# Reshaping a minibinder for an integrating conjugative element protein

The target was a PFL_4704 family integrating conjugative element protein from Morganellaceae, or possibly one domain of it: MDRKAKTRYPAPLLVLLTRYAAQSLYAPLRTVEPVSGVQPLPLTLPKTLTALYPSEPLIARPLAGWQAAEYRVVAVKLTNQSAQKVVLDPRQLQGQFVSATFQHQWLDAKGTPEDTTTVYLVMKGKPDKAFPAEPPVRRTGGKAR

The starting minibinder had 64 residues: QEEEIERLVEEAEELPRRFGSSSLYIYVYSSLTLTDSNGRRWRAYLIAYRVGGEVYYMIIYVFD

Predicted starting complex, target first:
């Protein structure tokens, strides 16, 4: 970019919530910028998600949630399970989200320090409705006769 | 469209020198509109913010 015009936009609540989540998890507590009306959001999601990013062999684990007004943000830890690097693509996320933000958009091979990232997912509905349904656990021969 | 995302990430890595001593809590530096094969539109925003003396960057993808 030889010359990029500086552009100022209103800071919508989704941006403020995303920053708040990132700061709450990874910044010193006294530096967290306040967001009016923000509250912790107790999560009812499963501890491990398989339907969120199905195109790559990742483990997805919800970390925490917050809400303000009509928006909710959920932070999810993504960990690579393969020996191959993964470049994360927001188009591969499943669910009904208003926005997505990756702490970093790539994952190194499993077992390396950079095999894990955090994604911040903003939604208007409850997490149970915004996140894709988890498939039922399959059991060979588990059906009653 | 992956090339455009890579350029946005490269821009984010260069931003620290642009925001010297001034306080910047949230600043949108650039944006990029993406359309998938199903016609769904997405917008990517490159955002800078300051925590203490450090400037942080994020790319926020907004879905329609």

The site spanned a target helix bearing Val15 and Arg19, a strand from Val98 to Phe102, and a patch around Pro90 and Arg91. The binder's fourth strand paired with the target strand through backbone hydrogen bonds.

All structures and binding effects here were computed, not measured. Each candidate was made from and compared with the template, meaning the best design so far.

## The paired strand and its flanks

The first candidate changed glutamate 11 to lysine, glutamate 13 to arginine, isoleucine 60 to leucine and phenylalanine 63 to leucine. Glu11 had formed a salt bridge with target Lys4, while Glu13 had no lasting partner. Ile60 had touched target Val15, Thr18 and Thr101, and Phe63 target Pro90 and Phe97 through Ala100. The set was expected to improve binding and became the template.

The binder shifted, bringing Arg13 against target Trp106 and Leu60 against target Pro10 and Ser99. The salt bridge vanished, and Leu63 kept only its backbone bond to target Val98. The new seating may have helped, but no single mutation could be credited.

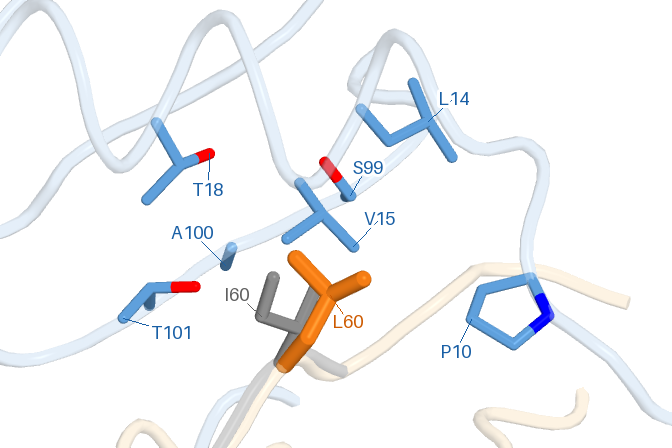
Isoleucine 60 to leucine is shown near target Pro10, Val15 and Ser99, with the old side chain gray, the new orange and target residues blue. Only one of the repeated predictions is pictured each time, with dashes for its possible hydrogen bonds; the text goes by what most predictions agree on, which may be fewer bonds.

Next came isoleucine 26 to valine, tyrosine 45 to arginine, leucine 60 to methionine and leucine 63 to phenylalanine. On the target, the old residues had respectively touched Val15, Arg8 through Pro10, Pro10 and Ser99, and Val98. In silico, these mutations lowered affinity. The binder moved again, and although Met60 and Phe63 packed more widely, Val26 and Arg45 largely left the target, perhaps the greater loss.

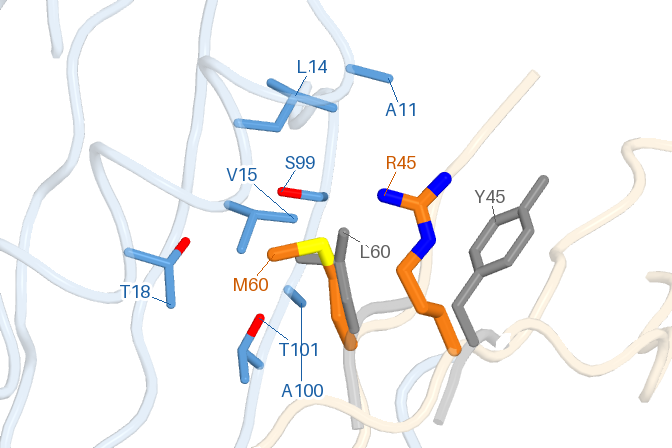
Leucine 60 to methionine and tyrosine 45 to arginine appear near target Leu14, Val15 and Thr18.

Another candidate combined glutamine 1 to serine, threonine 35 to isoleucine, tyrosine 49 to valine and tyrosine 61 to phenylalanine. Gln1 had hydrogen-bonded to target Arg91, which Thr35 grazed. Tyr49 had lain against target Arg19, and Tyr61 against target Pro90, Ala100, Phe102 and Gln105. In the model, this variant looked like a far worse binder than the template. It could not be placed reliably, leaving the cause open.

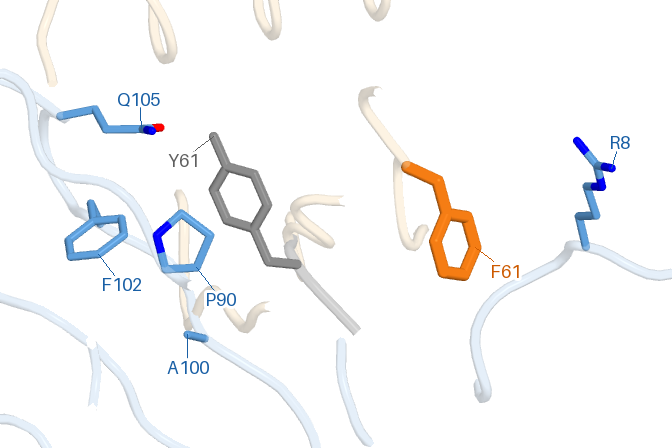
Tyrosine 61 to phenylalanine is overlaid on the earlier pose beside target Pro90, Phe102 and Gln105.

Glutamine 1 to methionine replaced a hydrogen-bond partner of target Arg91. Under this mutation, predicted binding was essentially unaffected, and the template stayed. Met1 found no stable contact, suggesting that glutamine's bond mattered little.

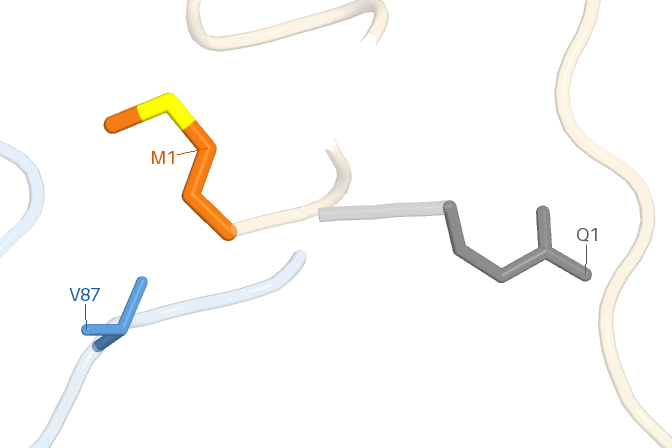
Glutamine 1 to methionine appears near target Val87, with the old binder overlaid on the new pose.

Tyrosine 49 to valine, now alone, shrank the side chain against target Arg19. It was expected to improve binding and was kept. Valine still touched that arginine, while binder Ser23 gained hydrogen bonds to target Arg19 and Glu33. Removing the ring probably let the serine's loop approach.

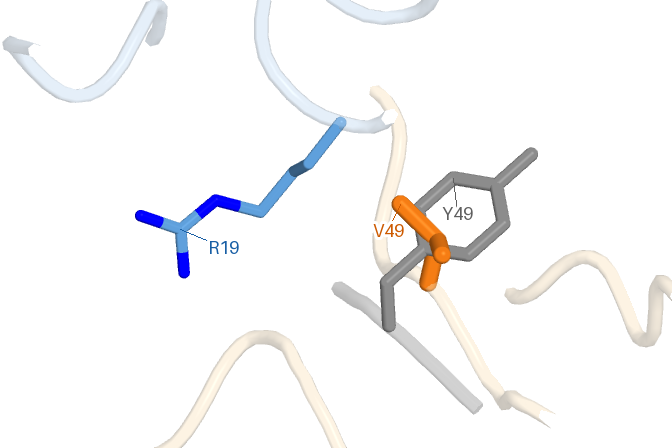
Tyrosine 49 to valine appears beside target Arg19, with the old binder overlaid on the new pose.

Glycine 52 to aspartate came with tyrosine 61 to phenylalanine. Gly52 had brushed target Ala27, Pro28 and Thr31, and Tyr61 had hydrogen-bonded to target Gln105. In silico, the pair raised affinity, and both entered the template. Asp52 rested on target Ala27 and Pro28. Phe61 lost the side-chain bond but retained the ring's packing and the backbone bond to target Ala100, so the hydroxyl seemed dispensable.

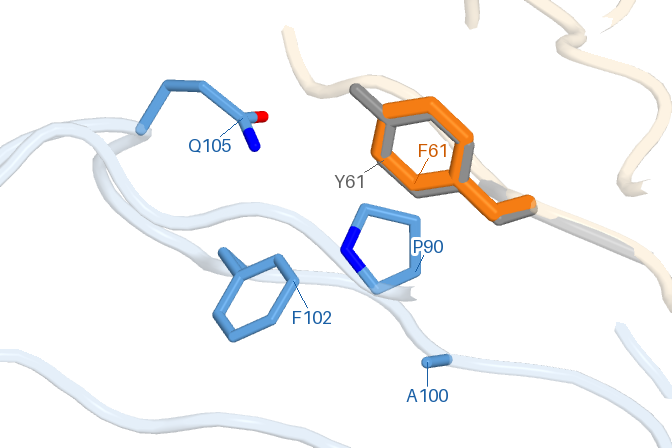
Tyrosine 61 to phenylalanine is shown among target Pro90, Ala100, Phe102 and Gln105.

## The binder's loops and amino-terminal end

Serine 31 to leucine altered a loop residue with no persistent target contact. The variant looked like a far worse binder in the prediction. Leu31 made no contact either, and binder Ser23 lost its bond to target Arg19. The bulkier, nonpolar side chain may have disturbed the binder's own loop.

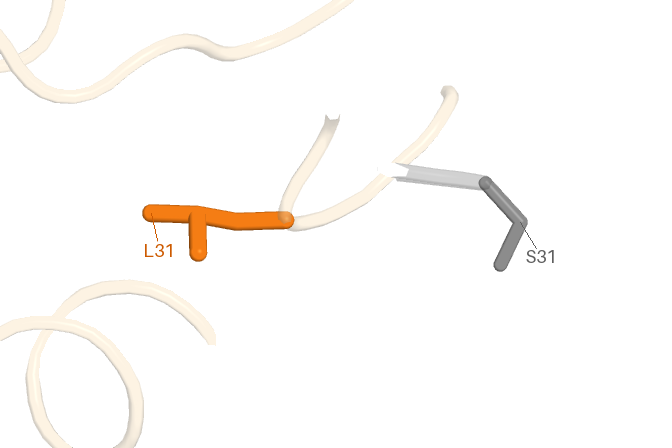
Serine 31 to leucine is overlaid in the new pose, with no target residue close enough to draw.

Glutamine 1 to serine was then paired with glutamate 2 to threonine. Gln1 had packed against target Arg91 and bonded to it through the backbone, while Glu2 grazed target Val87. Under these mutations, modelled binding was better, and both were carried forward. Ser1 kept the backbone bond, Thr2 settled on target Val87, and binder Arg40 bonded to the backbone of target Gly95. Threonine's methyl group plausibly suited valine better than a carboxylate had.

Of the earlier set that could not be placed, only threonine 35 to isoleucine now remained outside the template, making it a suspect, though an unproven one.

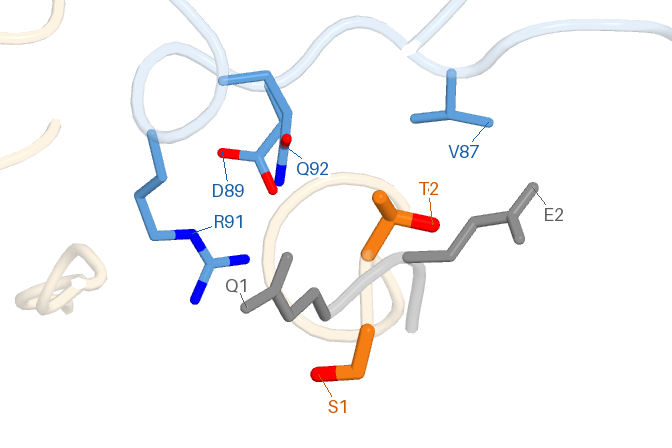
Glutamine 1 to serine and glutamate 2 to threonine appear near target Val87 and Arg91.

The next candidate changed threonine 2 to arginine, beside target Val87, and tyrosine 25 to methionine, at a position without a regular target partner. The pair was expected to weaken binding greatly. Arg2 still reached the valine, but binder Ser1 and Arg40 lost their hydrogen bonds, suggesting a loosened edge.

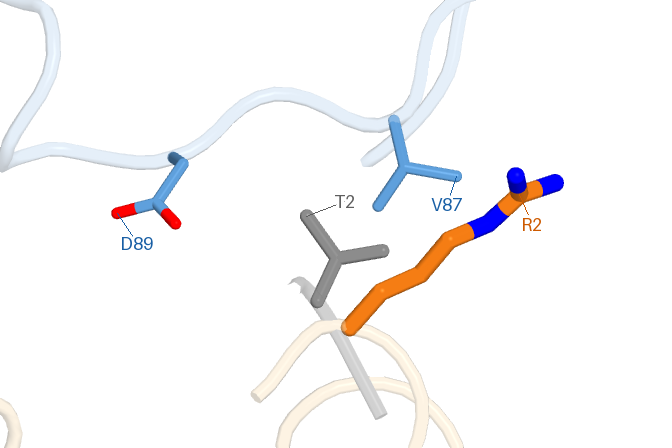
Threonine 2 to arginine is shown with target Val87 and Asp89.

Threonine 2 to arginine alone altered the same contact with target Val87. In silico, it lowered affinity. Arg2 only skimmed the valine, and binder Ser1, Ser23 and Arg40 lost hydrogen bonds. The long, charged side chain apparently fitted poorly, and the milder decline implied that Met25 had added to the previous one.

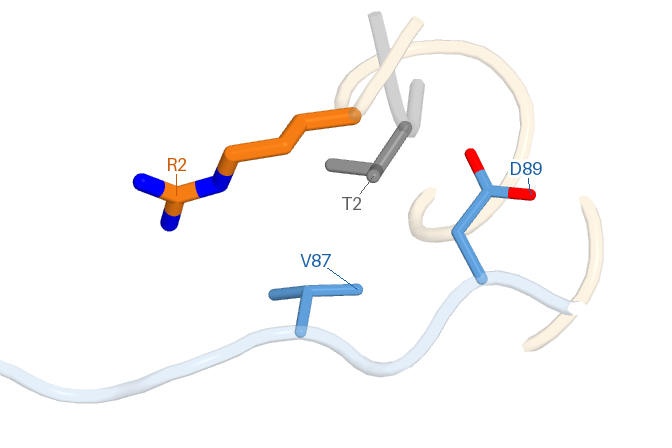
The lone mutation of threonine 2 to arginine appears beside target Val87 and Asp89.

Isoleucine 5 to threonine accompanied phenylalanine 61 to leucine. Ile5 had touched target Asp89 and Gln105, and Phe61 target Pro90, Phe102 and Gln105. Computationally, this variant looked like a far worse binder than the template. No dependable pose emerged, so lost nonpolar packing was only a possible explanation.

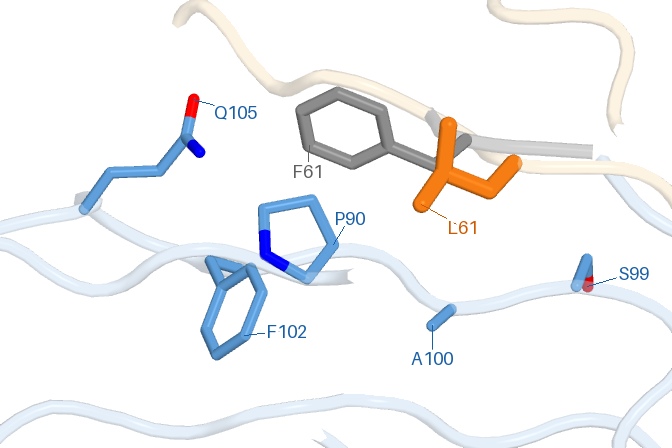
Phenylalanine 61 to leucine is shown near target Pro90, Phe102 and Gln105.

## The third strand and the interface rim

Valine 51 to leucine came with tyrosine 56 to arginine. Val51 had sat against target Ala22, Gln23 and Tyr26, while Tyr56 scarcely reached target Gln103. Under the pair, predicted binding was about the same, and neither was kept. Arg56 bonded to target His104 and Leu51 lost target Tyr26, both apparently minor changes.

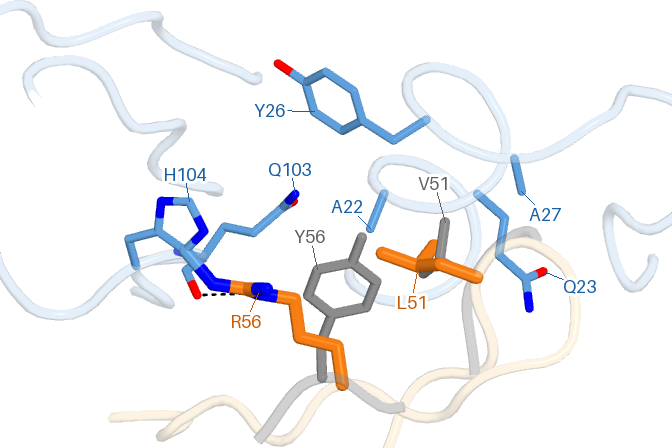
Valine 51 to leucine and tyrosine 56 to arginine appear near target Ala22, Tyr26 and His104.

Valine 51 to leucine by itself, on that same stretch of target helix, was expected to leave binding as it was. Leucine again held target Ala22 and Gln23, suggesting that either aliphatic residue served. The template retained valine.

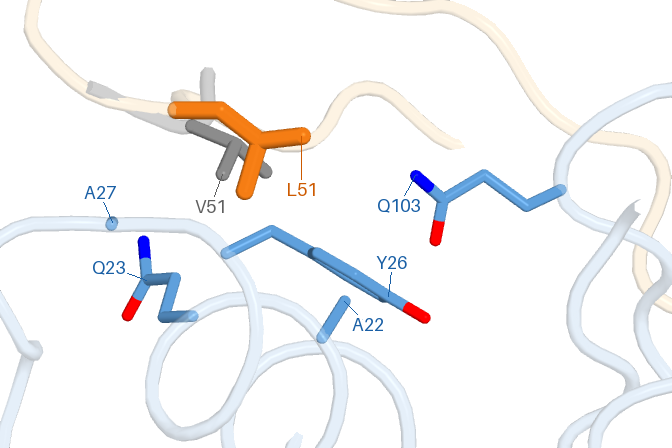
Valine 51 to leucine is shown against target Ala22, Gln23 and Tyr26.

Tyrosine 45 to phenylalanine altered a ring that lay along target Arg8, Tyr9 and Pro10 and hydrogen-bonded to the arginine's backbone. In silico, it did not appreciably alter affinity, and it was not adopted. The packing survived without the bond, which was probably worth little against competing water.

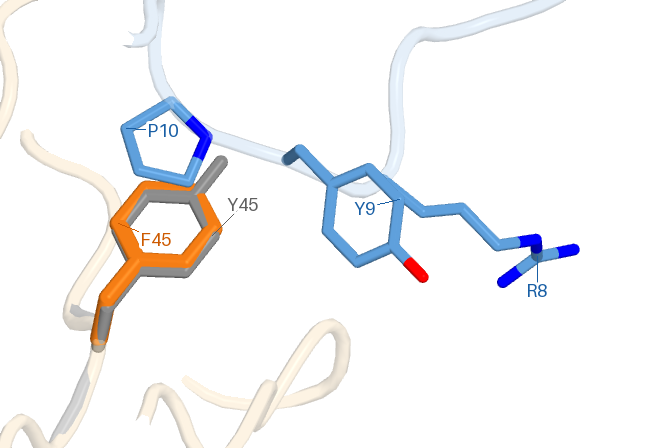
Tyrosine 45 to phenylalanine appears along target Arg8, Tyr9 and Pro10.

Threonine 2 to arginine returned with arginine 7 to glutamate. Thr2 had rested on target Val87, and Arg7 had no steady partner. The modelled variant looked like a worse binder than the template. Binder Glu4 gained a salt bridge to target Arg91, but Ser1 lost its bond there, a possible cost shared by every Arg2 candidate.

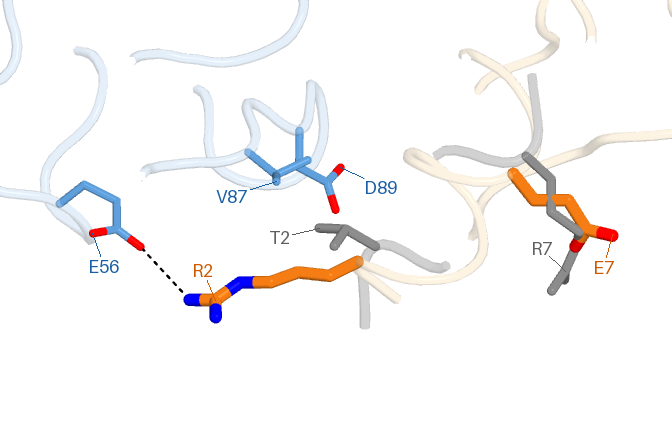
Threonine 2 to arginine and arginine 7 to glutamate appear with target Glu56, Val87 and Asp89.

Arginine 43 to lysine was combined with tyrosine 45 to lysine. Arg43 had sat near the like-charged target Arg8, and Tyr45 along the same target loop. Under these mutations, computed binding was about unchanged, and the template stood. Neither lysine held the target, so relief of repulsion may have offset the lost ring packing.

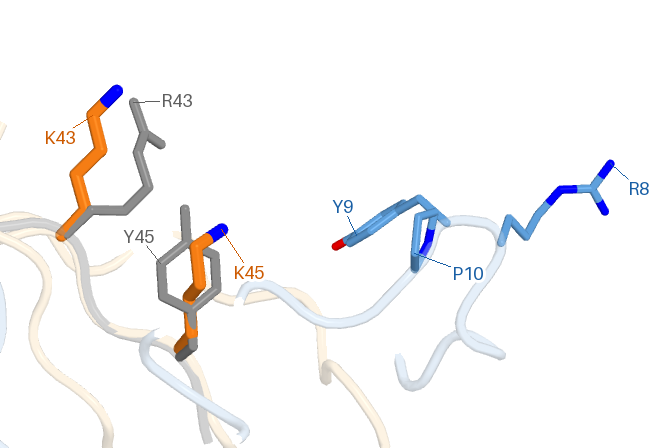
Arginine 43 to lysine and tyrosine 45 to lysine appear near target Arg8, Tyr9 and Pro10.

## The binder's helix, loop and fourth strand

Isoleucine 5 to phenylalanine and arginine 40 to serine followed. Ile5 had touched target Asp89 and Gln105, and Arg40 had bonded to target Gly95. The pair was expected to weaken binding. Ser40 lost that bond, and Phe5 lay on target Val87 and Asp89, perhaps displacing binder Thr2 and Glu6, which both left the valine.

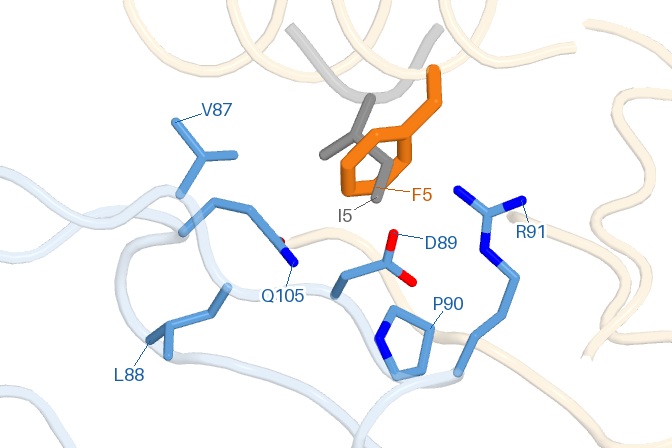
Isoleucine 5 to phenylalanine is shown near target Val87, Asp89 and Gln105.

Serine 31 to leucine recurred on the newer template, where serine still lacked a target partner. In silico, it sharply lowered affinity. Leu31 again gained no contact, while binder Ser1 and Ser23 lost hydrogen bonds, pointing to an indirect effect on the binder's shape.

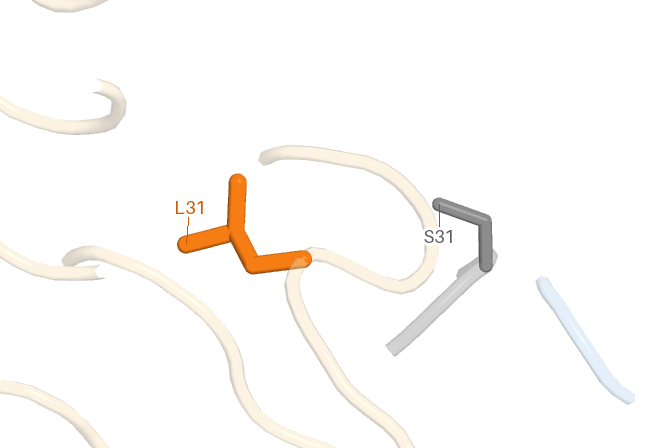
Serine 31 to leucine is overlaid in the new pose, without nearby target residues.

Methionine 58 to phenylalanine came with leucine 60 to isoleucine. Met58 had touched target Thr101 and Gln103, and Leu60 target Pro10. In the model, this variant looked like a far worse binder. Phe58 kept only target Thr101, and Ile60 moved to target Leu14, Val15 and Ser99. Binder Arg50 and Val51 lost contacts with the target helix, so the stiffer side chains may have tilted the sheet.

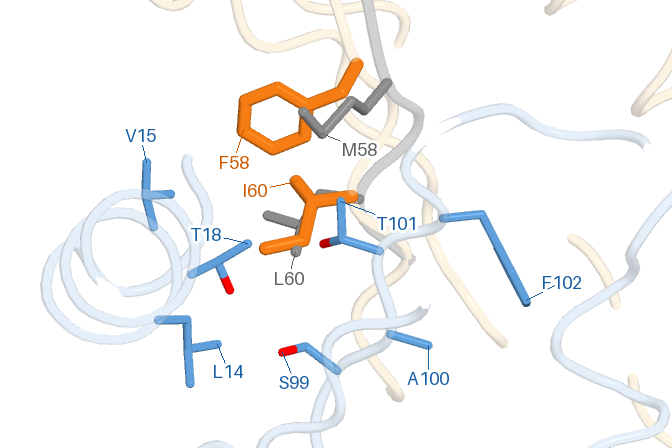
Methionine 58 to phenylalanine and leucine 60 to isoleucine appear near target Val15, Ser99 and Thr101.

## The whole interface

The best design carried Ser1, Thr2, Lys11, Arg13, Val49, Asp52, Leu60, Phe61 and Leu63. It was predicted to bind far better than the start, with a confidently modelled interface.

Its sequence was: STEEIERLVEKARELPRRFGSSSLYIYVYSSLTLTDSNGRRWRAYLIAVRVDGEVYYMILFVLD

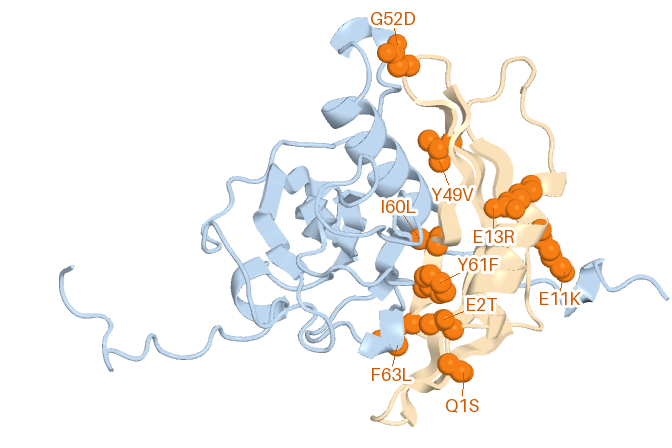
The final complex shows the target in pale blue, the binder in pale orange and mutated side chains as orange spheres.

The predictions favored a binder strand paired with target Val98 and Ala100 through positions 63 and 61, with an aromatic ring at 61 against target Pro90, Phe102 and Gln105. Nearby, they preferred Met58 with Leu60. Along the target helix, they favored compact valine at binder position 49, a hydrogen-bonding Ser23 and an aliphatic residue at 51. Around target Val87 through Arg91, they favored small Ser1 and Thr2 with Ile5, while binder position 45 tolerated change.

They disfavored leucine at binder position 31 and arginine at 2. Replacing Ile5, Tyr25, Thr35, Arg40 or Met58, or removing the ring at 61, also fared poorly, though only in combinations that left individual blame uncertain.